Designing an antibody Fv against an AbiEi family antitoxin

The target is a type IV toxin-antitoxin system AbiEi family antitoxin domain-containing protein from Micrococcaceae.

Target sequence, possibly a single domain: MKVDTALALVDHRWPRQVVASTSDLAAAGLDSRVLTAAVQSGAVFRLRRGAYVRSSYWNTLTPCTAM

Starting Fv, with heavy (HC) and light (LC) chains each numbered sequentially: VH: QVQLVQSGAEVKKPGSSVKVSCKASGGTLNNIIVGWVRQAPGQGLEWVGSVITRFGTANYARKFQGRVTITADKSSNIAYMELTSLRFEDTAVYYCARYLNFDPGEPDSGSNAIMDVWGQGTTVTVSS VL: QSALTQPPSASGSPGQSVTISCTGTYNDDDYDYVFSWYQQHAGKVPKLMIFEENERASGVPDRFSGSKSGNTASLTVSGLQAEDEADYYCSSFLVQKMRYVFGGGTKLTVL

The two are predicted to dock like this:
Amino acid sequence: MKVDTALALVDHRWPRQVVASTSDLAAAGLDSRVLTAAVQSGAVFRLRRGAYVRSSYWNTLTPCTAM
Amino acid sequence: QVQLVQSGAEVKKPGSSVKVSCKASGGTLNNIIVGWVRQAPGQGLEWVGSVITRFGTANYARKFQGRVTITADKSSNIAYMELTSLRFEDTAVYYCARYLNFDPGEPDSGSNAIMDVWGQGTTVTVSS
Amino acid sequence: QSALTQPPSASGSPGQSVTISCTGTYNDDDYDYVFSWYQQHAGKVPKLMIFEENERASGVPDRFSGSKSGNTASLTVSGLQAEDEADYYCSSFLVQKMRYVFGGGTKLTVL
């Protein structure tokens, strides 16, 4: 899969969860080929098997967004 | 196999800047994450920051925010870490490291939360 | 402040087992810690040993094992050998901060 196509899908389809499971992503239309391309490019962090976070989540961590 | 080769040792005065390079050989820095970790003499490992080479997007540890810039030049296959306004406590060995999958043929393998290939380190000494 | 706490030292005799702990002190309500372990011999670069709490990196002997209970990771080195004498660092990625962190390190001495 082309990396730019995978990144566009990640940008448009990432679910509500900050950390998403493989099944959450599949339900959003982000299958394993999209995830592989996104992880290999650094657009998505694989925390462990079955748990993913977008690297762009950093851009939402302005001062003290936890509450 | 990918190897990371860093620039040579630097001796700097307080208030100056240092720019350490990290060149990939046997592979490319395209579409990966390069992290920087330092270790002061007799101390532990300390994460400085990282850059996503495809986007040029960098994240830094809070204590380095405003003094560090981490970049990558994909055409030359070199990543850089620049630290400004140097202090005596910045004396350390600075490592670059690549975040990479251990099983590149397995779609669900690997983790971007680990540093699997390390450079040899660059000693930066800040003294007057 | 370190978000990961390790004992500063550990020791054992050849052939024995030693366990090194790493406890997360930062409360990350969005995601559990995902621990990794690095070995560093004196004057050498760090080497990844364990990732995802219990997965051995390529070429790491099976006498190195990892586990996790709650916010505490454990590295167990069984059948201690002289070459196991090194500093051991745990690490994790803190999702809520999008930052990487190391523990303070544990010096393992083989007696």
């Amino acid at each position: 899969m082309k990396v730019d196509t995978a990144l566009a899908l990640v940008d448009h389809r990432w679910p509500r969860q900050v950390v998403a499971s493989t099944s959450d992503l599949a339900a959003a239309g982000l299958d394993s080929r999209v995830l592989t391309a996104a992880v290999q490019s650094g657009a998505v962090f694989r925390l462990r098997r079955g748990a993913y976070v977008r690297s762009s989540y950093w851009n939402t961590l302005t001062p003290c967004t936890a509450m | 196999q990918v190897q990371l080769v860093q620039s040579g040792a630097e001796v700097k005065k307080p208030g100056s800047s240092v720019k350490v390079s990290c060149k990939a050989s046997g592979g490319t820095l395209n579409n990966i994450i390069v992290g920087w970790v330092r270790q002061a003499p007799g101390q532990g490992l300390e994460w400085v920051g990282s850059v996503i080479t495809r986007f040029g997007t960098a994240n830094y540890a809070r204590k380095f925010q405003g003094r560090v810039t981490i970049t990558a030049d994909k055409s030359s296959n070199i990543a850089y870490m620049e630290l400004t306004s140097l202090r005596f406590e910045d004396t350390a060995v600075y490592y670059c490291a690549r975040y990479l999958n251990f099983d590149p043929g397995e779609p669900d393998s690997g983790s971007n939360a680990i540093m699997d290939v390390w450079g040899q380190g660059t000693t930066v000494t800040v003294s007057s | 402040q370190s978000a990961l706490t390790q004992p500063p030292s550990a020791s054992g005799s050849p052939g024995q087992s030693v366990t090194i702990s790493c406890t997360g002190t930062y409360n990350d309500d969005d995601y559990d810690y995902v621990f990794s372990w690095y070995q560093q011999h004196a004057g050498k670069v760090p080497k990844l040993m364990i990732f995802e709490e219990n997965e051995r990196a390529s070429g790491v002997p099976d006498r190195f094992s990892g586990s996790k209970s709650g916010n505490t990771a454990s590295l167990t080195v069984s059948g201690l050998q002289a070459e196991d004498e090194a500093d051991y660092y745990c690490s994790s990625f803190l999702v809520q901060k999008m930052r990487y962190v190391f523990g303070g390190g544990t010096k393992l001495t083989v007696l």

All structures and binding effects described here are computed rather than measured.

Q: LC V34 in CDR-L1 rests against target L47, and LC R99 in CDR-L3 against target W58. What does LC V34->Q / LC R99->K do?

A: It gives a poorer predicted binder, so the starting design remains the parent, the best design so far. The pose shifts, and LC Q34 hydrogen-bonds to the backbone of target L47, while LC K99 finds no lasting partner. The new bond probably fails to repay the lost packing.

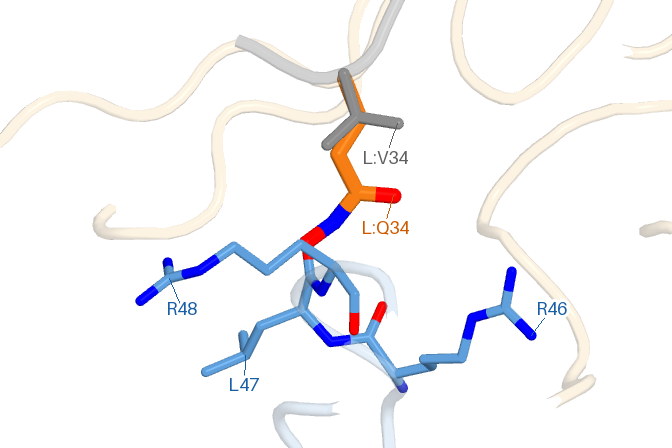
LC V34->Q near target R46, L47 and R48, with the old binder overlaid on the new pose (old side chain gray, new orange, target blue). In every panel, a dashed line is a polar contact in that particular model; the text follows the consensus of the predictions, so the two can differ.

Q: HC N112 in CDR-H3 lies against target F45 and hydrogen-bonds to the backbone of target V39 and R46. LC E53 in CDR-L2 grazes target R48. How does HC N112->D / LC E53->D fare?

A: The pair is predicted to destabilize the complex and is dropped. No reliable pose emerges, but a charge beside the ring of target F45 is a plausible cost.

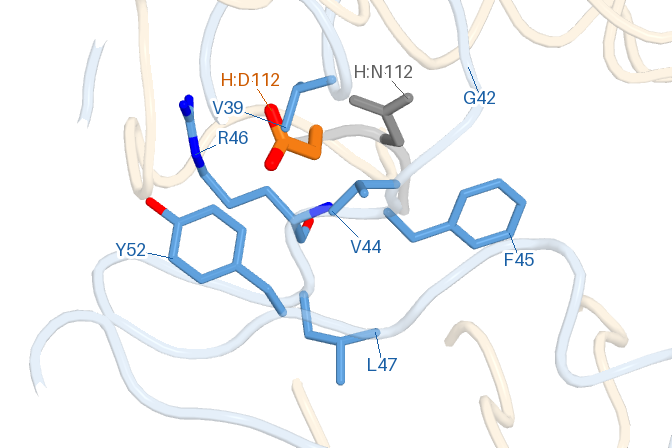
HC N112->D overlaid on the parent's pose, near target V39, F45 and R46.

Q: HC I33 in CDR-H1 touches target G42 and F45, and HC F55 in CDR-H2 touches target L7 and A43. What follows from HC I33->E / HC F55->W?

A: The variant is a far poorer predicted binder, and the parent stays. Its placement is uncertain. Burying glutamate against a nonpolar surface may be costly, though the bulkier tryptophan could also contribute.

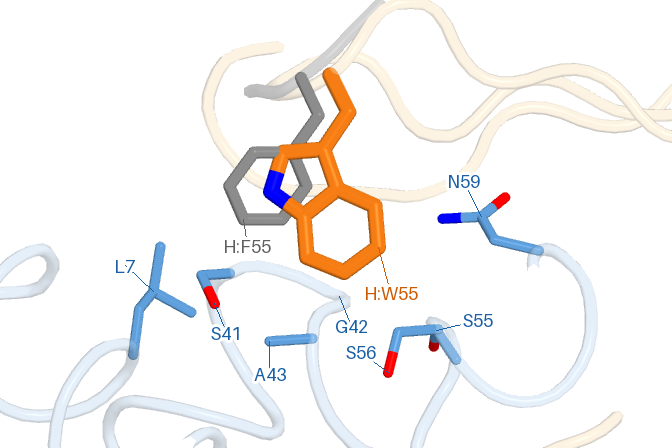
HC F55->W with target L7, A43 and S55.

Q: HC F55 meets target L7 and A43, while HC N112 meets target V39, F45 and R46. What about HC F55->Y / HC N112->L?

A: This is a better predicted binder and becomes the parent. In a shifted pose, HC L112 nestles among target F45, L47 and W58 and keeps the backbone-to-backbone bond with target R46. HC Y55 lies against target S55, S56 and N59, and HC R54 trades its salt bridge with target D4 for a bond to the backbone of target S41. Leucine likely suits its hydrophobic neighbors, but the trial cannot divide the credit.

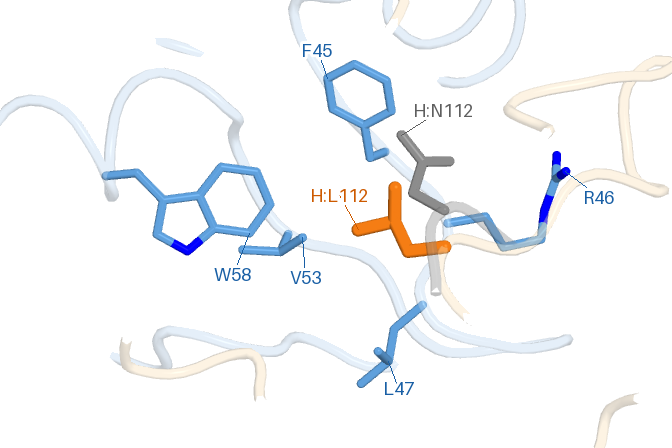
HC N112->L among target F45, L47 and W58, with the old binder overlaid on the new pose.

Q: HC R54 in CDR-H2 now contacts target S41 and G42, and LC V34 rests on target L47 and R48. What is the effect of HC R54->N / LC V34->Q?

A: It is predicted to destabilize the complex greatly and is discarded. There is no dependable pose to explain why. LC Q34 has now appeared in two losing pairs, which casts suspicion on it without isolating it.

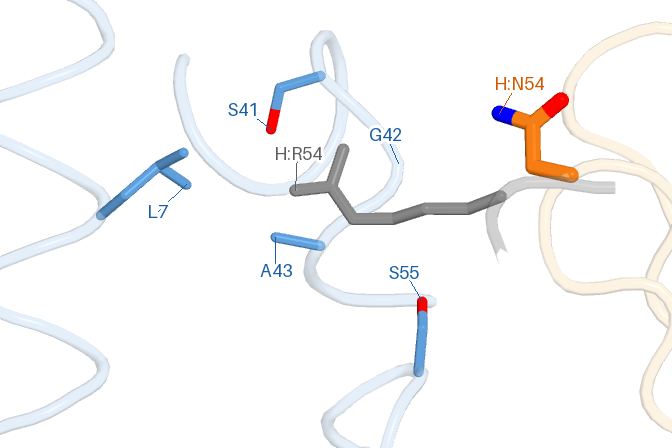
HC R54->N near target S41, G42 and A43.

Q: HC I32 in CDR-H1 brushes target F45. LC V95 in CDR-L3 touches target V19 and V53, and its backbone bonds to target W58. Does HC I32->Y / LC V95->I help?

A: No, it makes a poorer predicted binder, and the parent stands. HC Y32 stays marginal. LC I95 touches target V19 and L47 but loses target V53 and the bond to W58, perhaps because the larger side chain displaces its loop.

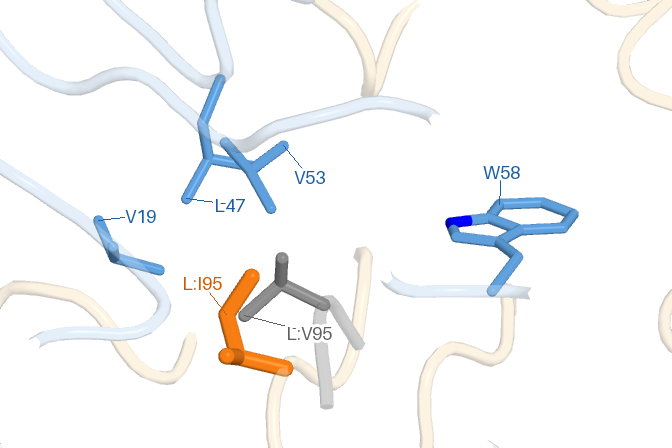
LC V95->I with target V19, L47, V53 and W58.

Q: HC R54 bonds to target S41 and touches target G42, while LC M98 in CDR-L3 leans on target W58. How does HC R54->L / LC M98->F compare?

A: The pair is predicted to stabilize the complex, and both replacements are kept. HC L54 meets target A43 and LC F98 stays on target W58, although HC P107 loses a backbone bond to target R46. Leucine beside alanine and a ring beside tryptophan are both reasonable nonpolar matches, and either could explain the gain.

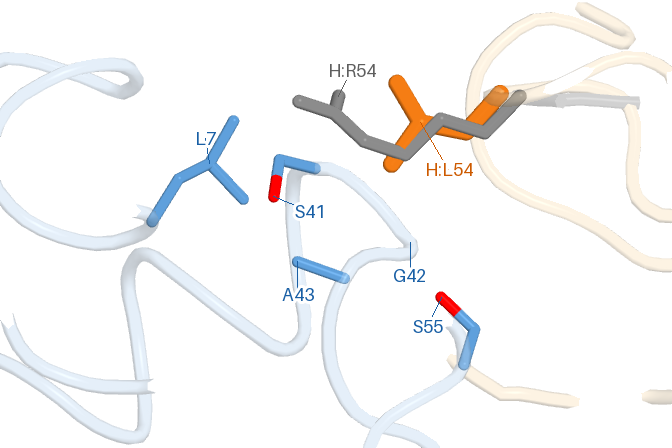
HC R54->L near target S41, G42 and A43.

Q: HC N101 in CDR-H3 hydrogen-bonds to the target backbone at V39, V44 and R46 and touches target F45. LC E52 in CDR-L2 forms a salt bridge with target R46, lies against target R48 and bonds to the backbone of target R49. What happens with HC N101->L / LC E52->Q?

A: The result is a far poorer predicted binder and is set aside. HC L101 still touches target F45 and LC Q52 target R48, but their hydrogen bonds and the salt bridge are gone. Packing alone apparently cannot replace them.

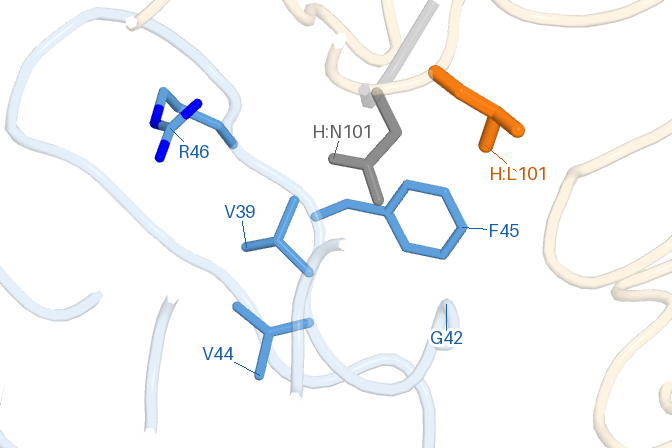
HC N101->L with target V39, V44, F45 and R46.

Q: HC N101 holds the target backbone at V39, V44 and R46, while HC A113 in the same loop just reaches target L47. What does HC N101->D / HC A113->H do?

A: It is predicted to destabilize the complex, leaving the parent in place. HC H113 bonds to the backbone of target L47, but HC D101 disengages. Aspartate lacks asparagine's side-chain hydrogen-bond donor, which the target's backbone carbonyls probably need.

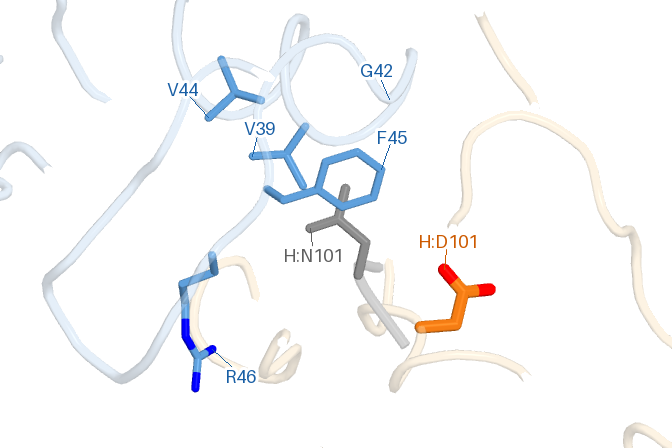
HC N101->D near target V39, V44 and R46.

Q: HC F102 and HC D108 in CDR-H3 make no consistent target contact. How does HC F102->H / HC D108->Q fare?

A: Predicted binding is essentially unchanged, and the parent is retained. HC H102 touches target V39 and Q40, and the backbone of HC Q108 bonds to target R46. These contacts may only offset the cost of shedding water.

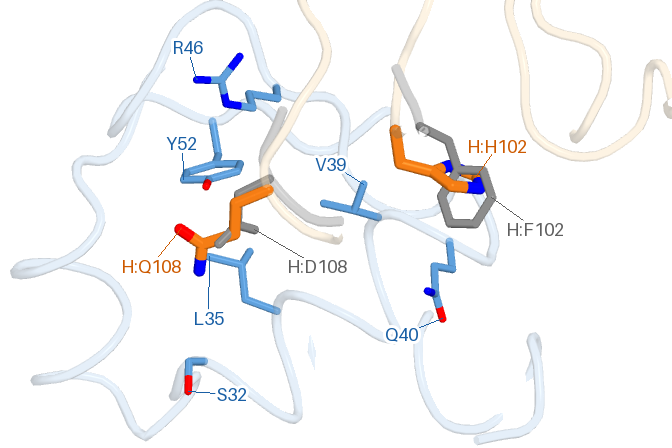
HC F102->H / HC D108->Q with target V39, Q40 and R46.

Q: HC I52 in CDR-H2 sits against target W58, and HC A113 skims target L47. What comes of HC I52->L / HC A113->F?

A: A poorer predicted binder results and is not kept. Both new side chains reach target F45 and W58, but HC N101 loses its bond to the backbone of target V44, and HC S111 its bond to that of target L47. Added bulk may push CDR-H3 out of position.

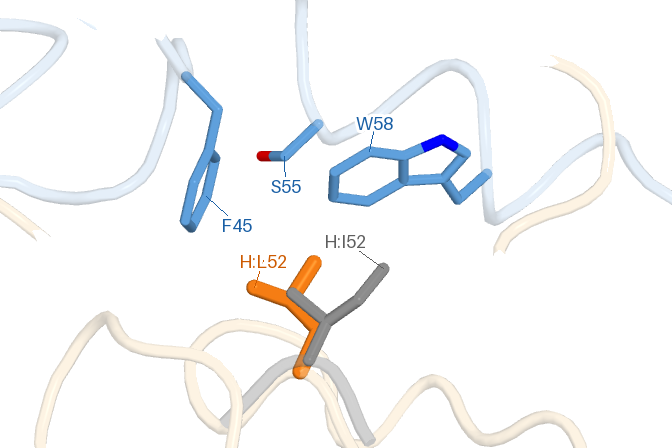
HC I52->L with target F45, S55 and W58.

Q: The backbone of HC S109 in CDR-H3 bonds to target R46, and LC E52 engages target R46, R48 and R49. What about HC S109->I / LC E52->R?

A: The pair is predicted to destabilize the complex severely and is rejected. The variant cannot be placed with confidence, but repulsion is a likely cause, since arginine replaces an acid amid target arginines.

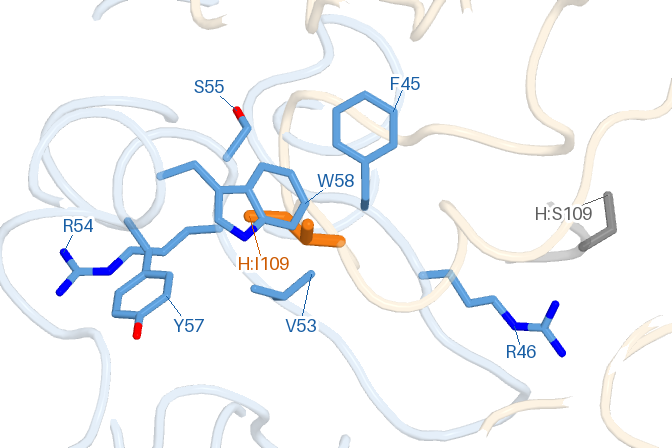
HC S109->I overlaid on the parent's pose, with target F45, R46 and W58.

Q: HC L112 sits among target F45, L47 and W58 and bonds to the backbone of target R46. LC Y31 in CDR-L1 covers target V19 and L47. Does HC L112->D / LC Y31->D help?

A: No, this is a poorer predicted binder, so the parent stays. HC D112 touches only target R46, and LC D31 has no stable partner. Both sites probably prefer nonpolar surface to an acid.

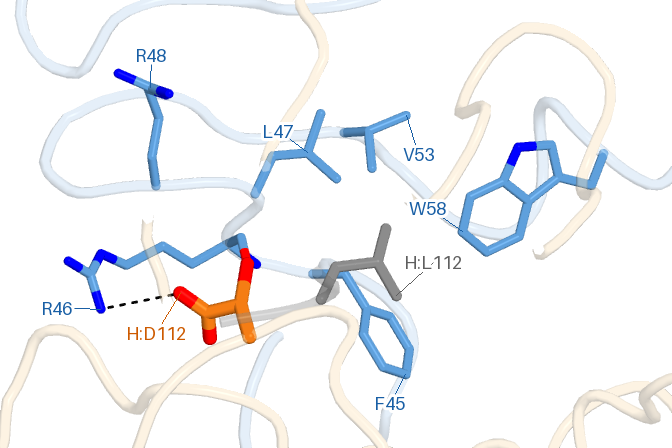
HC L112->D with target F45, R46, L47 and W58.

Q: HC S111 in CDR-H3 hydrogen-bonds to the backbone of target L47, and LC E52 contacts target R46, R48 and R49. How does HC S111->L / LC E52->G compare?

A: It is predicted to destabilize the complex and is dropped. HC L111 touches target R48 but gives up serine's bond, and LC G52 loses hold of the target. A new salt bridge from LC D32 to target R48 seems too little compensation.

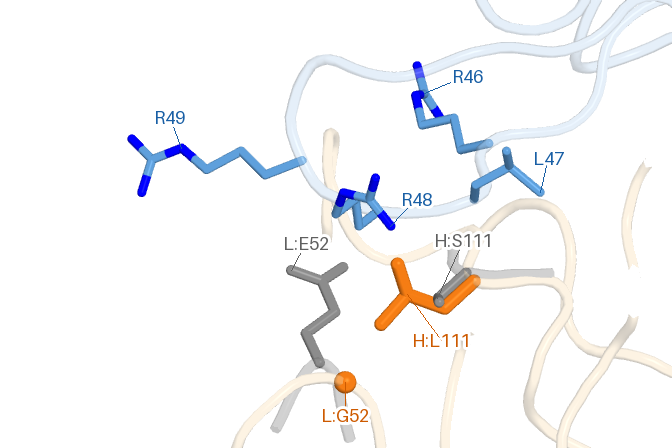
HC S111->L / LC E52->G along target R46 to R49.

Q: HC L112 contacts target F45, R46, L47 and W58, and LC Y31 target V19 and L47. What does HC L112->K / LC Y31->H do?

A: It yields a poorer predicted binder, and the parent is unchanged. Neither new residue holds a contact. Since variants with either charge at HC 112 lose, the site likely favors a hydrophobic side chain, though each also carries a second replacement.

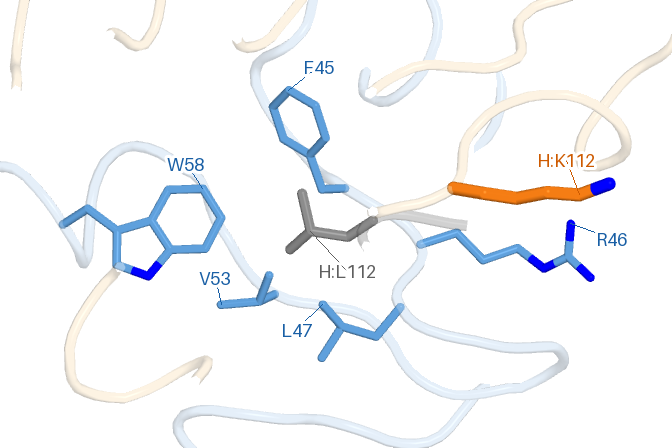
HC L112->K with target F45, L47 and W58.

Q: HC L100 in CDR-H3 has no persistent target contact, and LC Q96 in CDR-L3 lightly touches target Y57 and L61. What follows from HC L100->G / LC Q96->N?

A: The pair is predicted to stabilize the complex and is kept. LC N96 hydrogen-bonds to target Y57, while HC G100 only grazes target F45. The shorter amide may be better placed, and glycine may let CDR-H3 settle, but neither is tested alone.

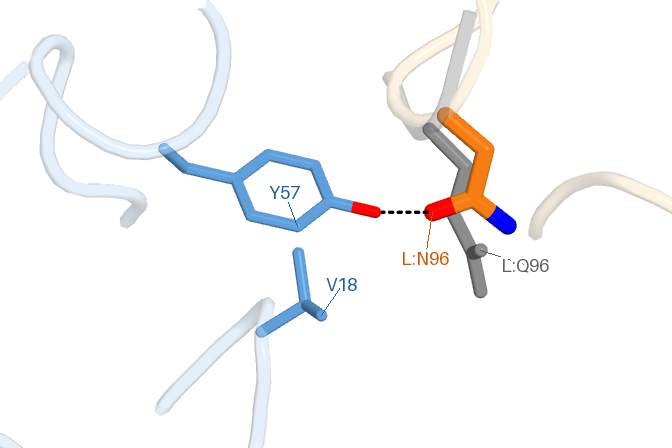
LC Q96->N with target V18 and Y57.

The best design overall carries HC R54->L / HC F55->Y / HC L100->G / HC N112->L / LC Q96->N / LC M98->F. It is a far better predicted binder than the start, with a confidently modelled interface.

Final sequence: VH: QVQLVQSGAEVKKPGSSVKVSCKASGGTLNNIIVGWVRQAPGQGLEWVGSVITLYGTANYARKFQGRVTITADKSSNIAYMELTSLRFEDTAVYYCARYGNFDPGEPDSGSLAIMDVWGQGTTVTVSS VL: QSALTQPPSASGSPGQSVTISCTGTYNDDDYDYVFSWYQQHAGKVPKLMIFEENERASGVPDRFSGSKSGNTASLTVSGLQAEDEADYYCSSFLVNKFRYVFGGGTKLTVL

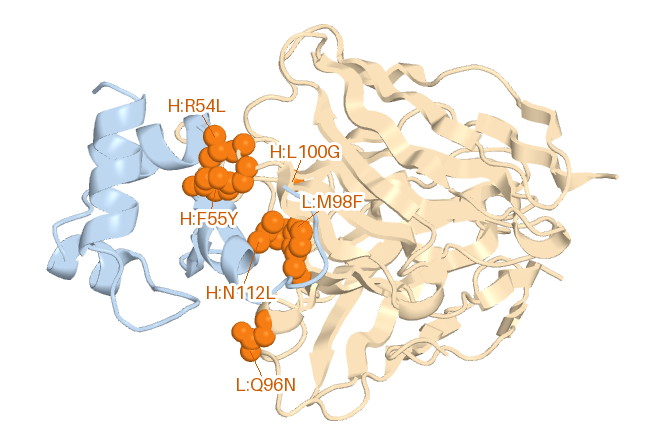
The final complex, with the target pale blue, the binder pale orange and side chains that differ from the start as orange spheres.

The predictions favor nonpolar cover over target F45, L47 and W58. Leucine at HC 112 touches all three, supported by aliphatic HC I33, HC I52, LC V34 and LC V95 and aromatic LC F93 and LC F98. Around this patch, they favor leucine at HC 54 against target G42 and A43, tyrosine at HC 55 against target S55, S56 and N59, and a short amide at LC 96 for target Y57, although each arrives as half of a pair.

They also favor keeping the polar anchors: asparagine at HC 101 and serine at HC 111 to bond with the target backbone, and glutamate at LC 52 among target R46, R48 and R49. They argue against charges facing the hydrophobic patch, against removing or reversing the charge at LC 52, and against bulk that gains packing at the expense of hydrogen bonds to the target backbone.